The surface to be covered belongs to a DUF938 domain-containing protein from Iodidimonas gelatinilytica. It combines the edge of a strand with the face of a neighboring helix and some nearby loops, and our binder is a miniprotein of 86 residues. Every structure and binding effect we discuss comes from computation, not from measurement at the bench.

The target sequence, possibly one domain of the full protein: MTEKRYAPATERNRDAILDVLKDHLPAHGQVLELASGTGQHAVYFAPRLAPRIWQPSDLMADNIASISAWTKEMPCETLRDPIRLDASDPAC

The starting binder: GKEELAIISSVEADSEKEAYEKYKKARERVVKFLRKNGVKISEKEQKELFEKVFKELVEKYKEKHPGDEKELYKNIKVLLIKIKIQ

Folding the sequences together gives this model.
């Protein structure tokens, strides 16, 4: 099982993304993140955007494993376990 | 009560133009999926929201990291869709 994976650009862009999301996300409710990738954004954003419920997702099993590993090390009540989701598949 | 859902996605690109085009395609797929499942969506409103959010993100990133725009696009997340669920 692959453990945590890292995407360096995630650390460089997360604060600009967070600032914009704060201005445009609904104040409460759910955020579905398509193509969460490594999970680094999810574990950073979820606690900083509480009480919104953050739902990460990805198509790739390696990414699901990475997201799960990140959420286990950095638990957050409003951060859900990742789901496997293919956004191009209408059966989802 | 009302429930709100926001859908965001990542793309990987090497330029603003490439990122914009990838998001345009991603938004179109999500809108099709939601409409197929009975969700009423104004394409005009969703496009306008995306355009505004994308522009603000690019500007905000340039303020924080002048001269480093390419790194923004390598895992950028933009609000694609904002809807209320009944």
């Amino acid at each position: 099982m692959t453990e945590k994976r890292y995407a360096p650009a995630t650390e460089r862009n997360r604060d600009a993304i967070l600032d914009v999301l704060k201005d445009h996300l609904p104040a409460h409710g759910q955020v579905l993140e398509l193509a969460s990738g490594t999970g680094q954004h999810a574990v950073y954003f979820a606690p900083r955007l509480a009480p919104r419920i953050w739902q990460p997702s990805d198509l790739m099993a390696d990414n699901i494993a990475s997201i799960s590993a990140w959420t286990k090390e950095m638990p957050c009540e409003t951060l859900r376990d990742p789901i496997r989701l293919d956004a191009s598949d209408p059966a989802c | 009560g009302k429930e709100e859902l926001a859908i965001i996605s990542s793309v990987e690109a090497d330029s603003e133009k490439e990122a914009y085009e990838k998001y345009k395609k991603a938004r179109e797929r999500v809108v099709k999926f939601l409409r197929k499942n009975g969700v009423k969506i104004s394409e005009k409103e969703q496009k306008e929201l995306f355009e505004k959010v994308f522009k603000e993100l690019v500007e905000k990133y340039k303020e924080k990291h002048p001269g480093d725009e390419k790194e923004l696009y390598k895992n950028i997340k933009v609000l694609l869709i904002k809807i209320k669920i009944q």

The binder's first strand pairs with target Q30, L32 and L34 through backbone hydrogen bonds. Its second helix and the following loop lie along the target helix, from R12 to H24. Each design mutates the parent sequence, meaning the best one so far, and is compared with it.

## Design 1: position 82

K82→E leaves predicted binding about the same. In the binder's second strand, lysine hydrogen-bonds to the backbone of target H24 and rests against P26. Glutamate gives up the bond but still reaches the proline, which suggests that the bond matters little. We keep the parent sequence.

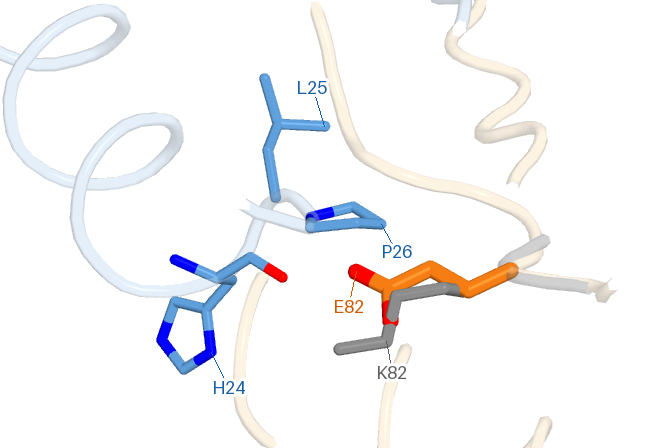
K82→E beside target H24, L25 and P26, with the old side chain in gray, the new one in orange and target residues in blue. Here and below, any dashes link polar atoms that lie close in one sampled model; the discussion ignores those that don't recur across predictions.

## Design 2: positions 4 and 79

With E4→K + L79→R, the modelled interface deteriorates sharply. Lysine in the first strand retains glutamate's contact with target P26 and its backbone pairing with Q30. In the second strand, arginine abandons leucine's contact with target H24 and only grazes L34. Lost packing or added positive charge could be responsible, but we cannot separate the mutations.

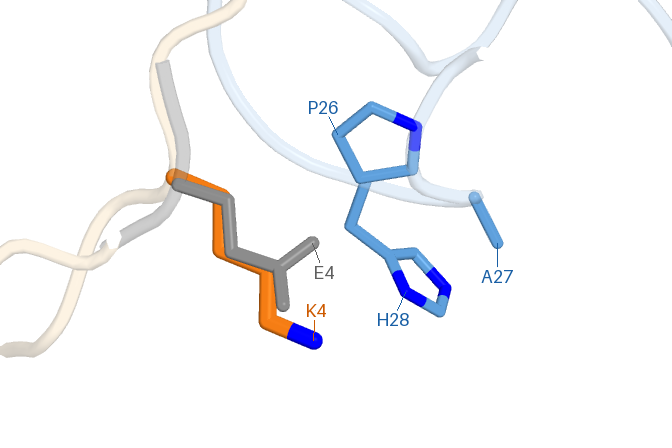
E4→K with target P26, A27 and H28.

## Design 3: position 6

A6→Y is computed to be unfavorable. The strand keeps its backbone bonds to target Q30 and L32, and the tyrosine reaches L25 and P26. However, binder E4 loses P26 and binder L79 loses H24. The ring seems to gain its contacts at its neighbors' expense, so alanine stays.

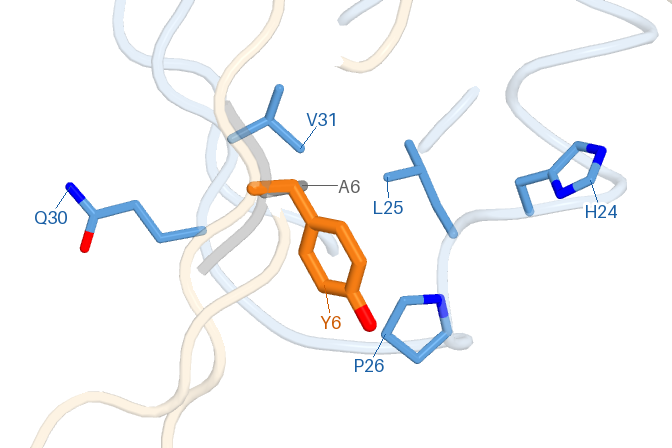
A6→Y among target H24, L25, P26, Q30 and V31.

## Design 4: position 10

Predicted affinity hardly moves with S10→A. This serine, just past the first strand, hydrogen-bonds to the backbones of target L34 and A35, whereas alanine only brushes those residues. Apparently the end of the strand pairing can loosen at little cost. The parent sequence is unchanged.

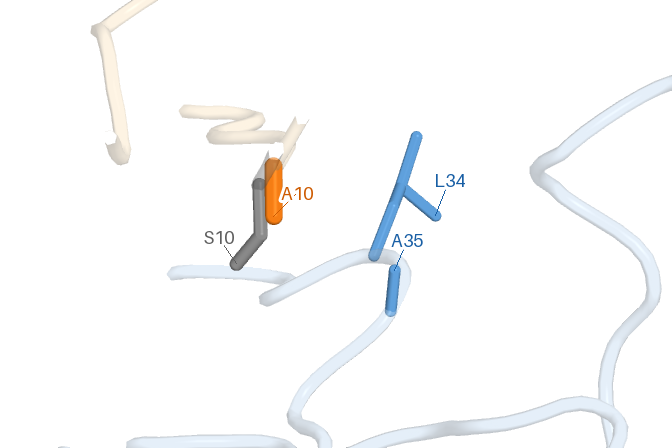
S10→A next to target L34 and A35.

## Design 5: position 9

For S9→D, predicted binding is stronger. Serine and aspartate both lie against target L34 at the end of the first strand, and the new charge finds no salt bridge. Elsewhere, binder K77 gains contact with target I17 while binder I8 loses E33. These small shifts do not clearly explain the gain. D9 joins the parent sequence.

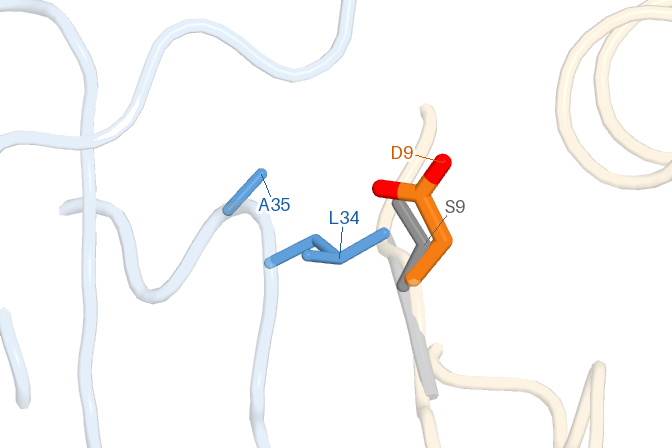
S9→D next to target L34 and A35.

## Design 6: position 15

S15→N has an essentially neutral predicted effect. Neither residue makes lasting contact with the target from this binder loop. A few contacts rearrange elsewhere, but exchanging small polar side chains away from the interface appears to matter little, and we retain serine.

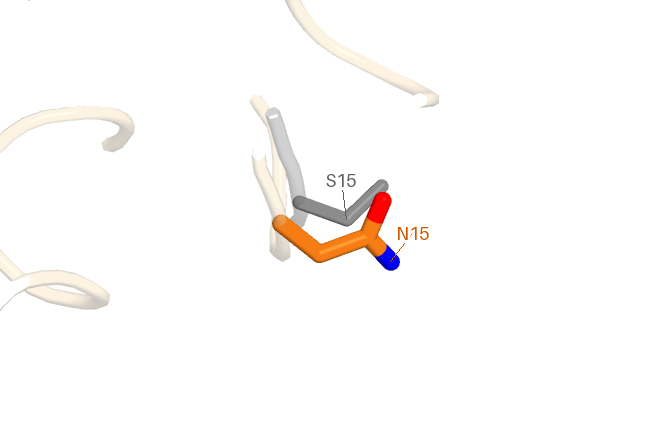
S15→N, with no target residue near enough to be drawn.

## Design 7: positions 64 and 76

The modelled interface improves with K64→L + I76→F. Leucine, in the second helix, keeps the contact with target A16 but loses lysine's salt bridge to D19, which binder K60 now supplies. In the loop, isoleucine only skimmed target N13 and I17, while phenylalanine settles against both.

A larger ring plausibly fills space beside the target helix, though this comparison cannot divide the credit. Both mutations are carried forward.

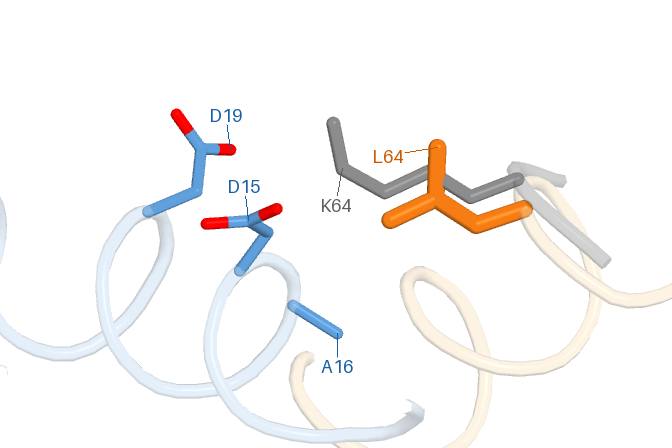
K64→L facing target D15, A16 and D19.

## Design 8: position 60

K60→R produces no clear change in predicted affinity. From the second helix, both side chains lie across target A16, D19 and V20 and form a salt bridge with D19. Each offers a long aliphatic stem and a positive tip, so they seem interchangeable here. Lysine remains in the parent sequence.

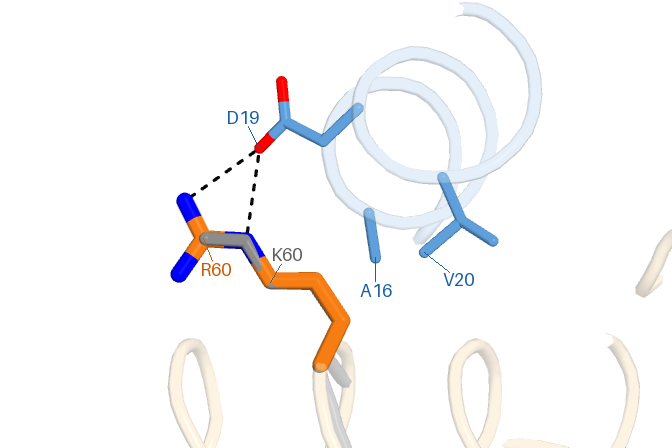
K60→R facing target A16, D19 and V20.

## Design 9: positions 49 and 56

The predicted effect of L49→K + E56→K is negative. Both sit in the second helix. Position 49 loses its faint touch on target H24. Glutamate 56 had packed against target V20 and H24 and hydrogen-bonded to the histidine, while lysine scarcely reaches either. Binder K52 also loses H24. A looser hold on that histidine is a likely cause, although neither mutation is tested alone.

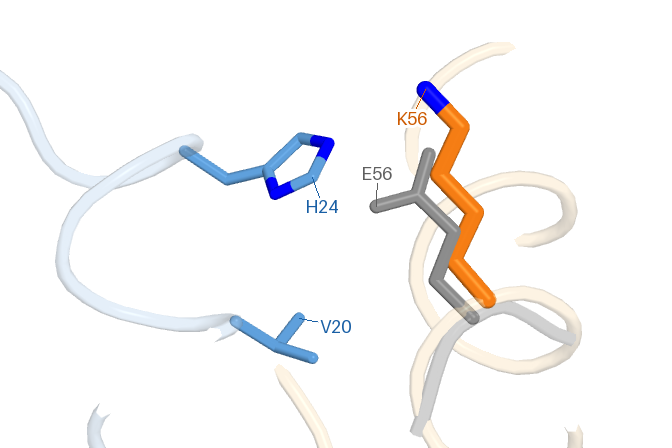
E56→K near target V20 and H24.

## Design 10: positions 60 and 77

Predicted affinity falls steeply with K60→S + K77→I. Serine still touches target A16 but is too short for V20 or the salt bridge to D19. In the loop, isoleucine contacts target I17 and H41, yet cannot reproduce lysine's salt bridge to E33 or hydrogen bond to H41. Both target acids lose their partners at once, which probably accounts for much of the drop.

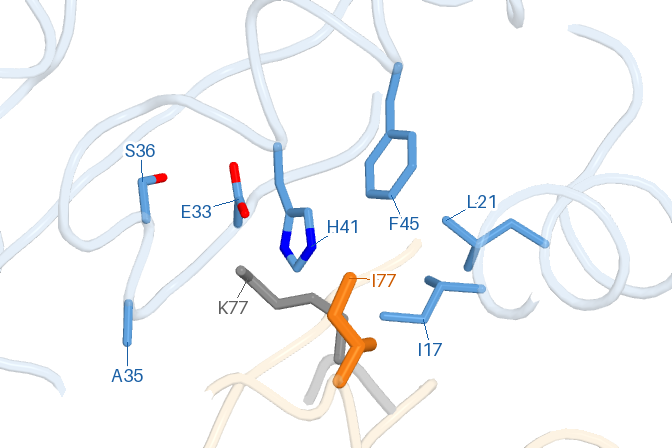
K77→I amid target residues including I17, E33 and H41.

## Design 11: position 4

E4→V is computed to be strongly unfavorable. Glutamate lies against target P26 and pairs its backbone with Q30, while valine loses both interactions and only grazes Q30. Binder E56 and K60 also slip off target V20, suggesting a wider shift. Valine generally suits strands, but that is evidently not enough here.

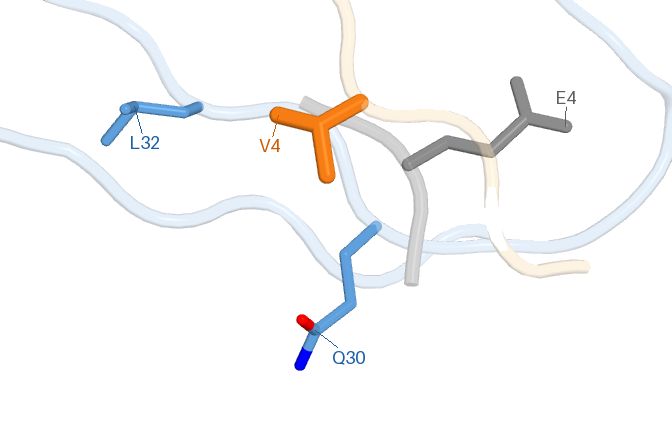
E4→V near target Q30 and L32, with the old binder laid onto the new pose.

## Design 12: position 79

With L79→Y, predicted binding is weaker. Leucine in the second strand touches target H24, and tyrosine extends this to L21 and L25. Binder R29 loses target P90, but the contacts do not really explain the result. Perhaps the bulky, polar-tipped ring fits poorly here. Leucine stays.

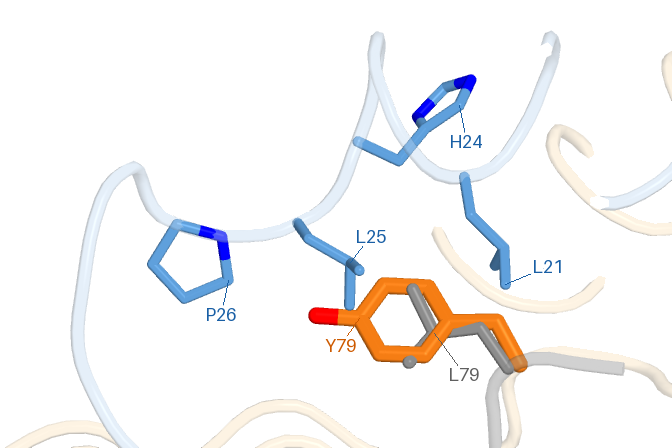
L79→Y beside target L21, H24, L25 and P26.

## Design 13: positions 60 and 82

Predicted affinity rises with K60→R + K82→I. Arginine preserves the salt bridge to target D19 and the packing on A16 and V20. Isoleucine keeps P26, while giving up lysine's contact with L25 and its bond to the H24 backbone. Binder E3 also gains contact with target G29.

Since K60→R alone was neutral in this same parent sequence, the gain points to I82, at least alongside arginine. A nonpolar side chain may suit the proline better. We carry both forward.

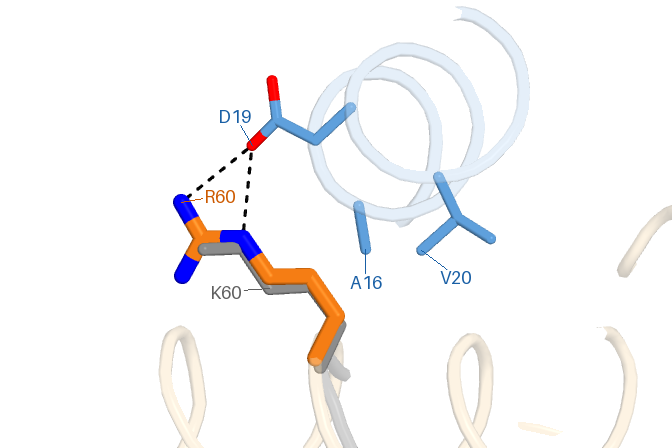
K60→R with target A16, D19 and V20.

## Design 14: positions 3 and 60

E3→Y + R60→K makes predicted binding much weaker. In the first strand, glutamate touches target G29 and hydrogen-bonds to Q30, whereas tyrosine makes no stable contact. Lysine 60 loses target V20 and moves its salt bridge from D19 to D23. The earlier similarity of lysine and arginine casts suspicion on Y3, but the background has changed, so both may contribute.

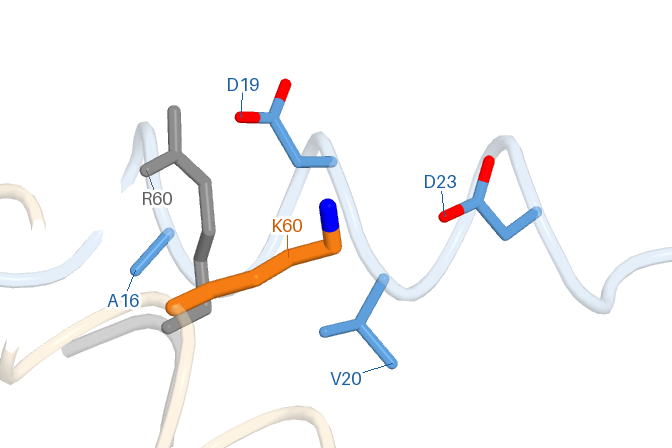
R60→K near target A16, D19, V20 and D23.

## Design 15: position 76

The modelled interface deteriorates with F76→I. Phenylalanine rests on target I17, and the restored isoleucine only skims I17 and N13. This reversal isolates part of design 7 and supports the idea that the ring's reach is useful. F76 stays.

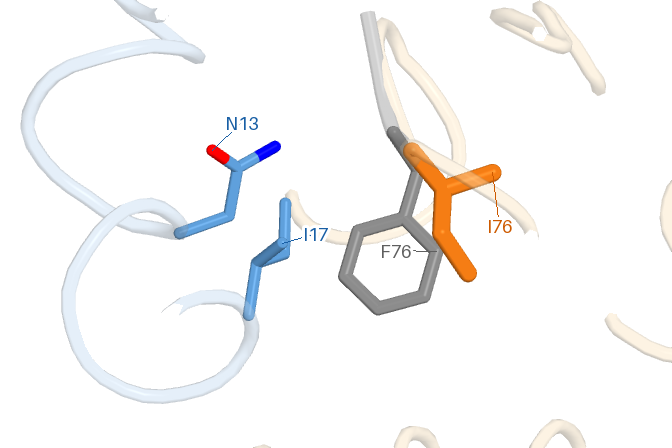
F76→I beside target N13 and I17.

## Design 16: positions 4 and 77

For E4→I + K77→L, the predicted effect is strongly negative. Like valine before it, isoleucine 4 loses target P26 and the backbone pairing with Q30. Leucine 77 keeps target I17 but forfeits the salt bridge to E33 and the hydrogen bond to H41. Separate anchors are disturbed together, and their shares of the loss are unknown.

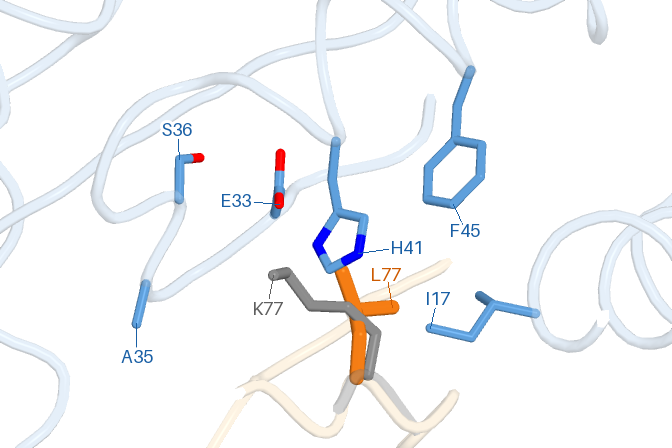
K77→L amid target residues including I17, E33 and H41.

## Design 17: positions 64 and 77

Predicted affinity falls with L64→Q + K77→L. Glutamine touches target A16, as leucine did. Leucine 77 nestles against target I17, E33, H41 and F45, but lacks lysine's polar bonds, and binder F76 loses I17. Extra nonpolar contact seems a poor substitute for pairing with E33, though the glutamine may also carry a cost.

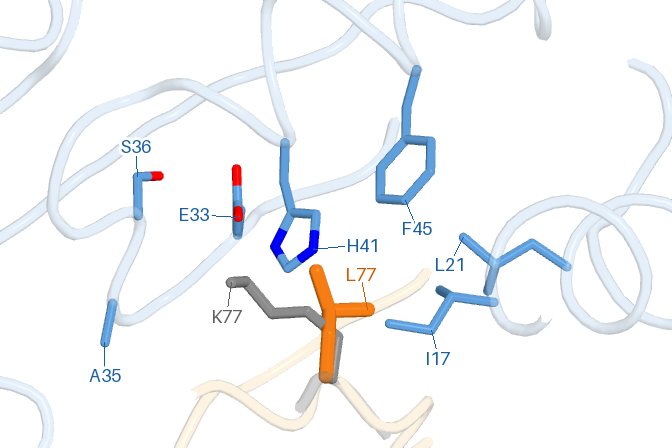
K77→L with target I17, E33, H41, F45 and their neighbors.

## What this target wants

The best sequence overall is design 13, carrying S9→D + K60→R + K64→L + I76→F + K82→I. Its predicted binding is much stronger than that of the starting binder, and its interface is modelled with confidence.

The final binder: GKEELAIIDSVEADSEKEAYEKYKKARERVVKFLRKNGVKISEKEQKELFEKVFKELVERYKELHPGDEKELYKNFKVLLIIIKIQ

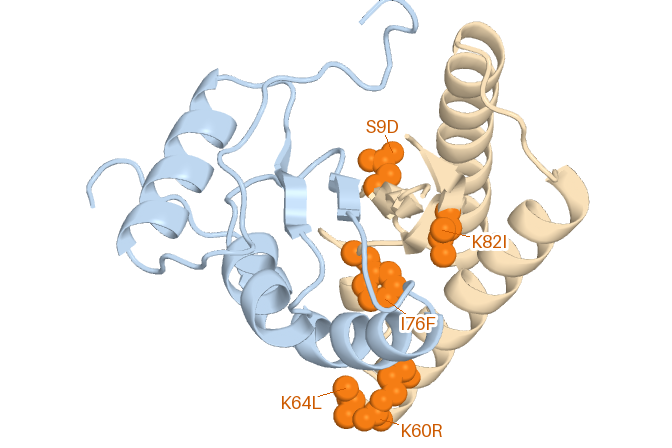
The final complex, with the target in pale blue, the binder in pale orange and side chains that differ from the start as orange spheres.

Along the target's strand, the predictions favor preserving the backbone pairing of binder positions 4, 6 and 8 with target Q30, L32 and L34. They favor glutamate at 4, probably glutamate at 3, a small residue at 6 and, for unclear reasons, aspartate at 9. Every design replacing E4 is computed to be far less favorable, even the lysine variant that keeps its contacts.

Along the target's helix, they favor nonpolar packing with well-placed polar partners. Binder F76 covers target I17, and L57 and L64 lie against I17, V20 and A16 between them. A long, positive side chain at 60 pairs with target D19, binder E56 bonds to H24, and binder K77 engages E33 and H41. The evidence for these polar roles comes from combined mutations, so it is less direct. Beside target P26, isoleucine is favored at 82, at least together with R60.

The predictions argue against tyrosine at 6 or 79, valine or isoleucine at 4, and trading K77 for a nonpolar residue. On this surface, reaching more target residues does not by itself bring stronger predicted binding.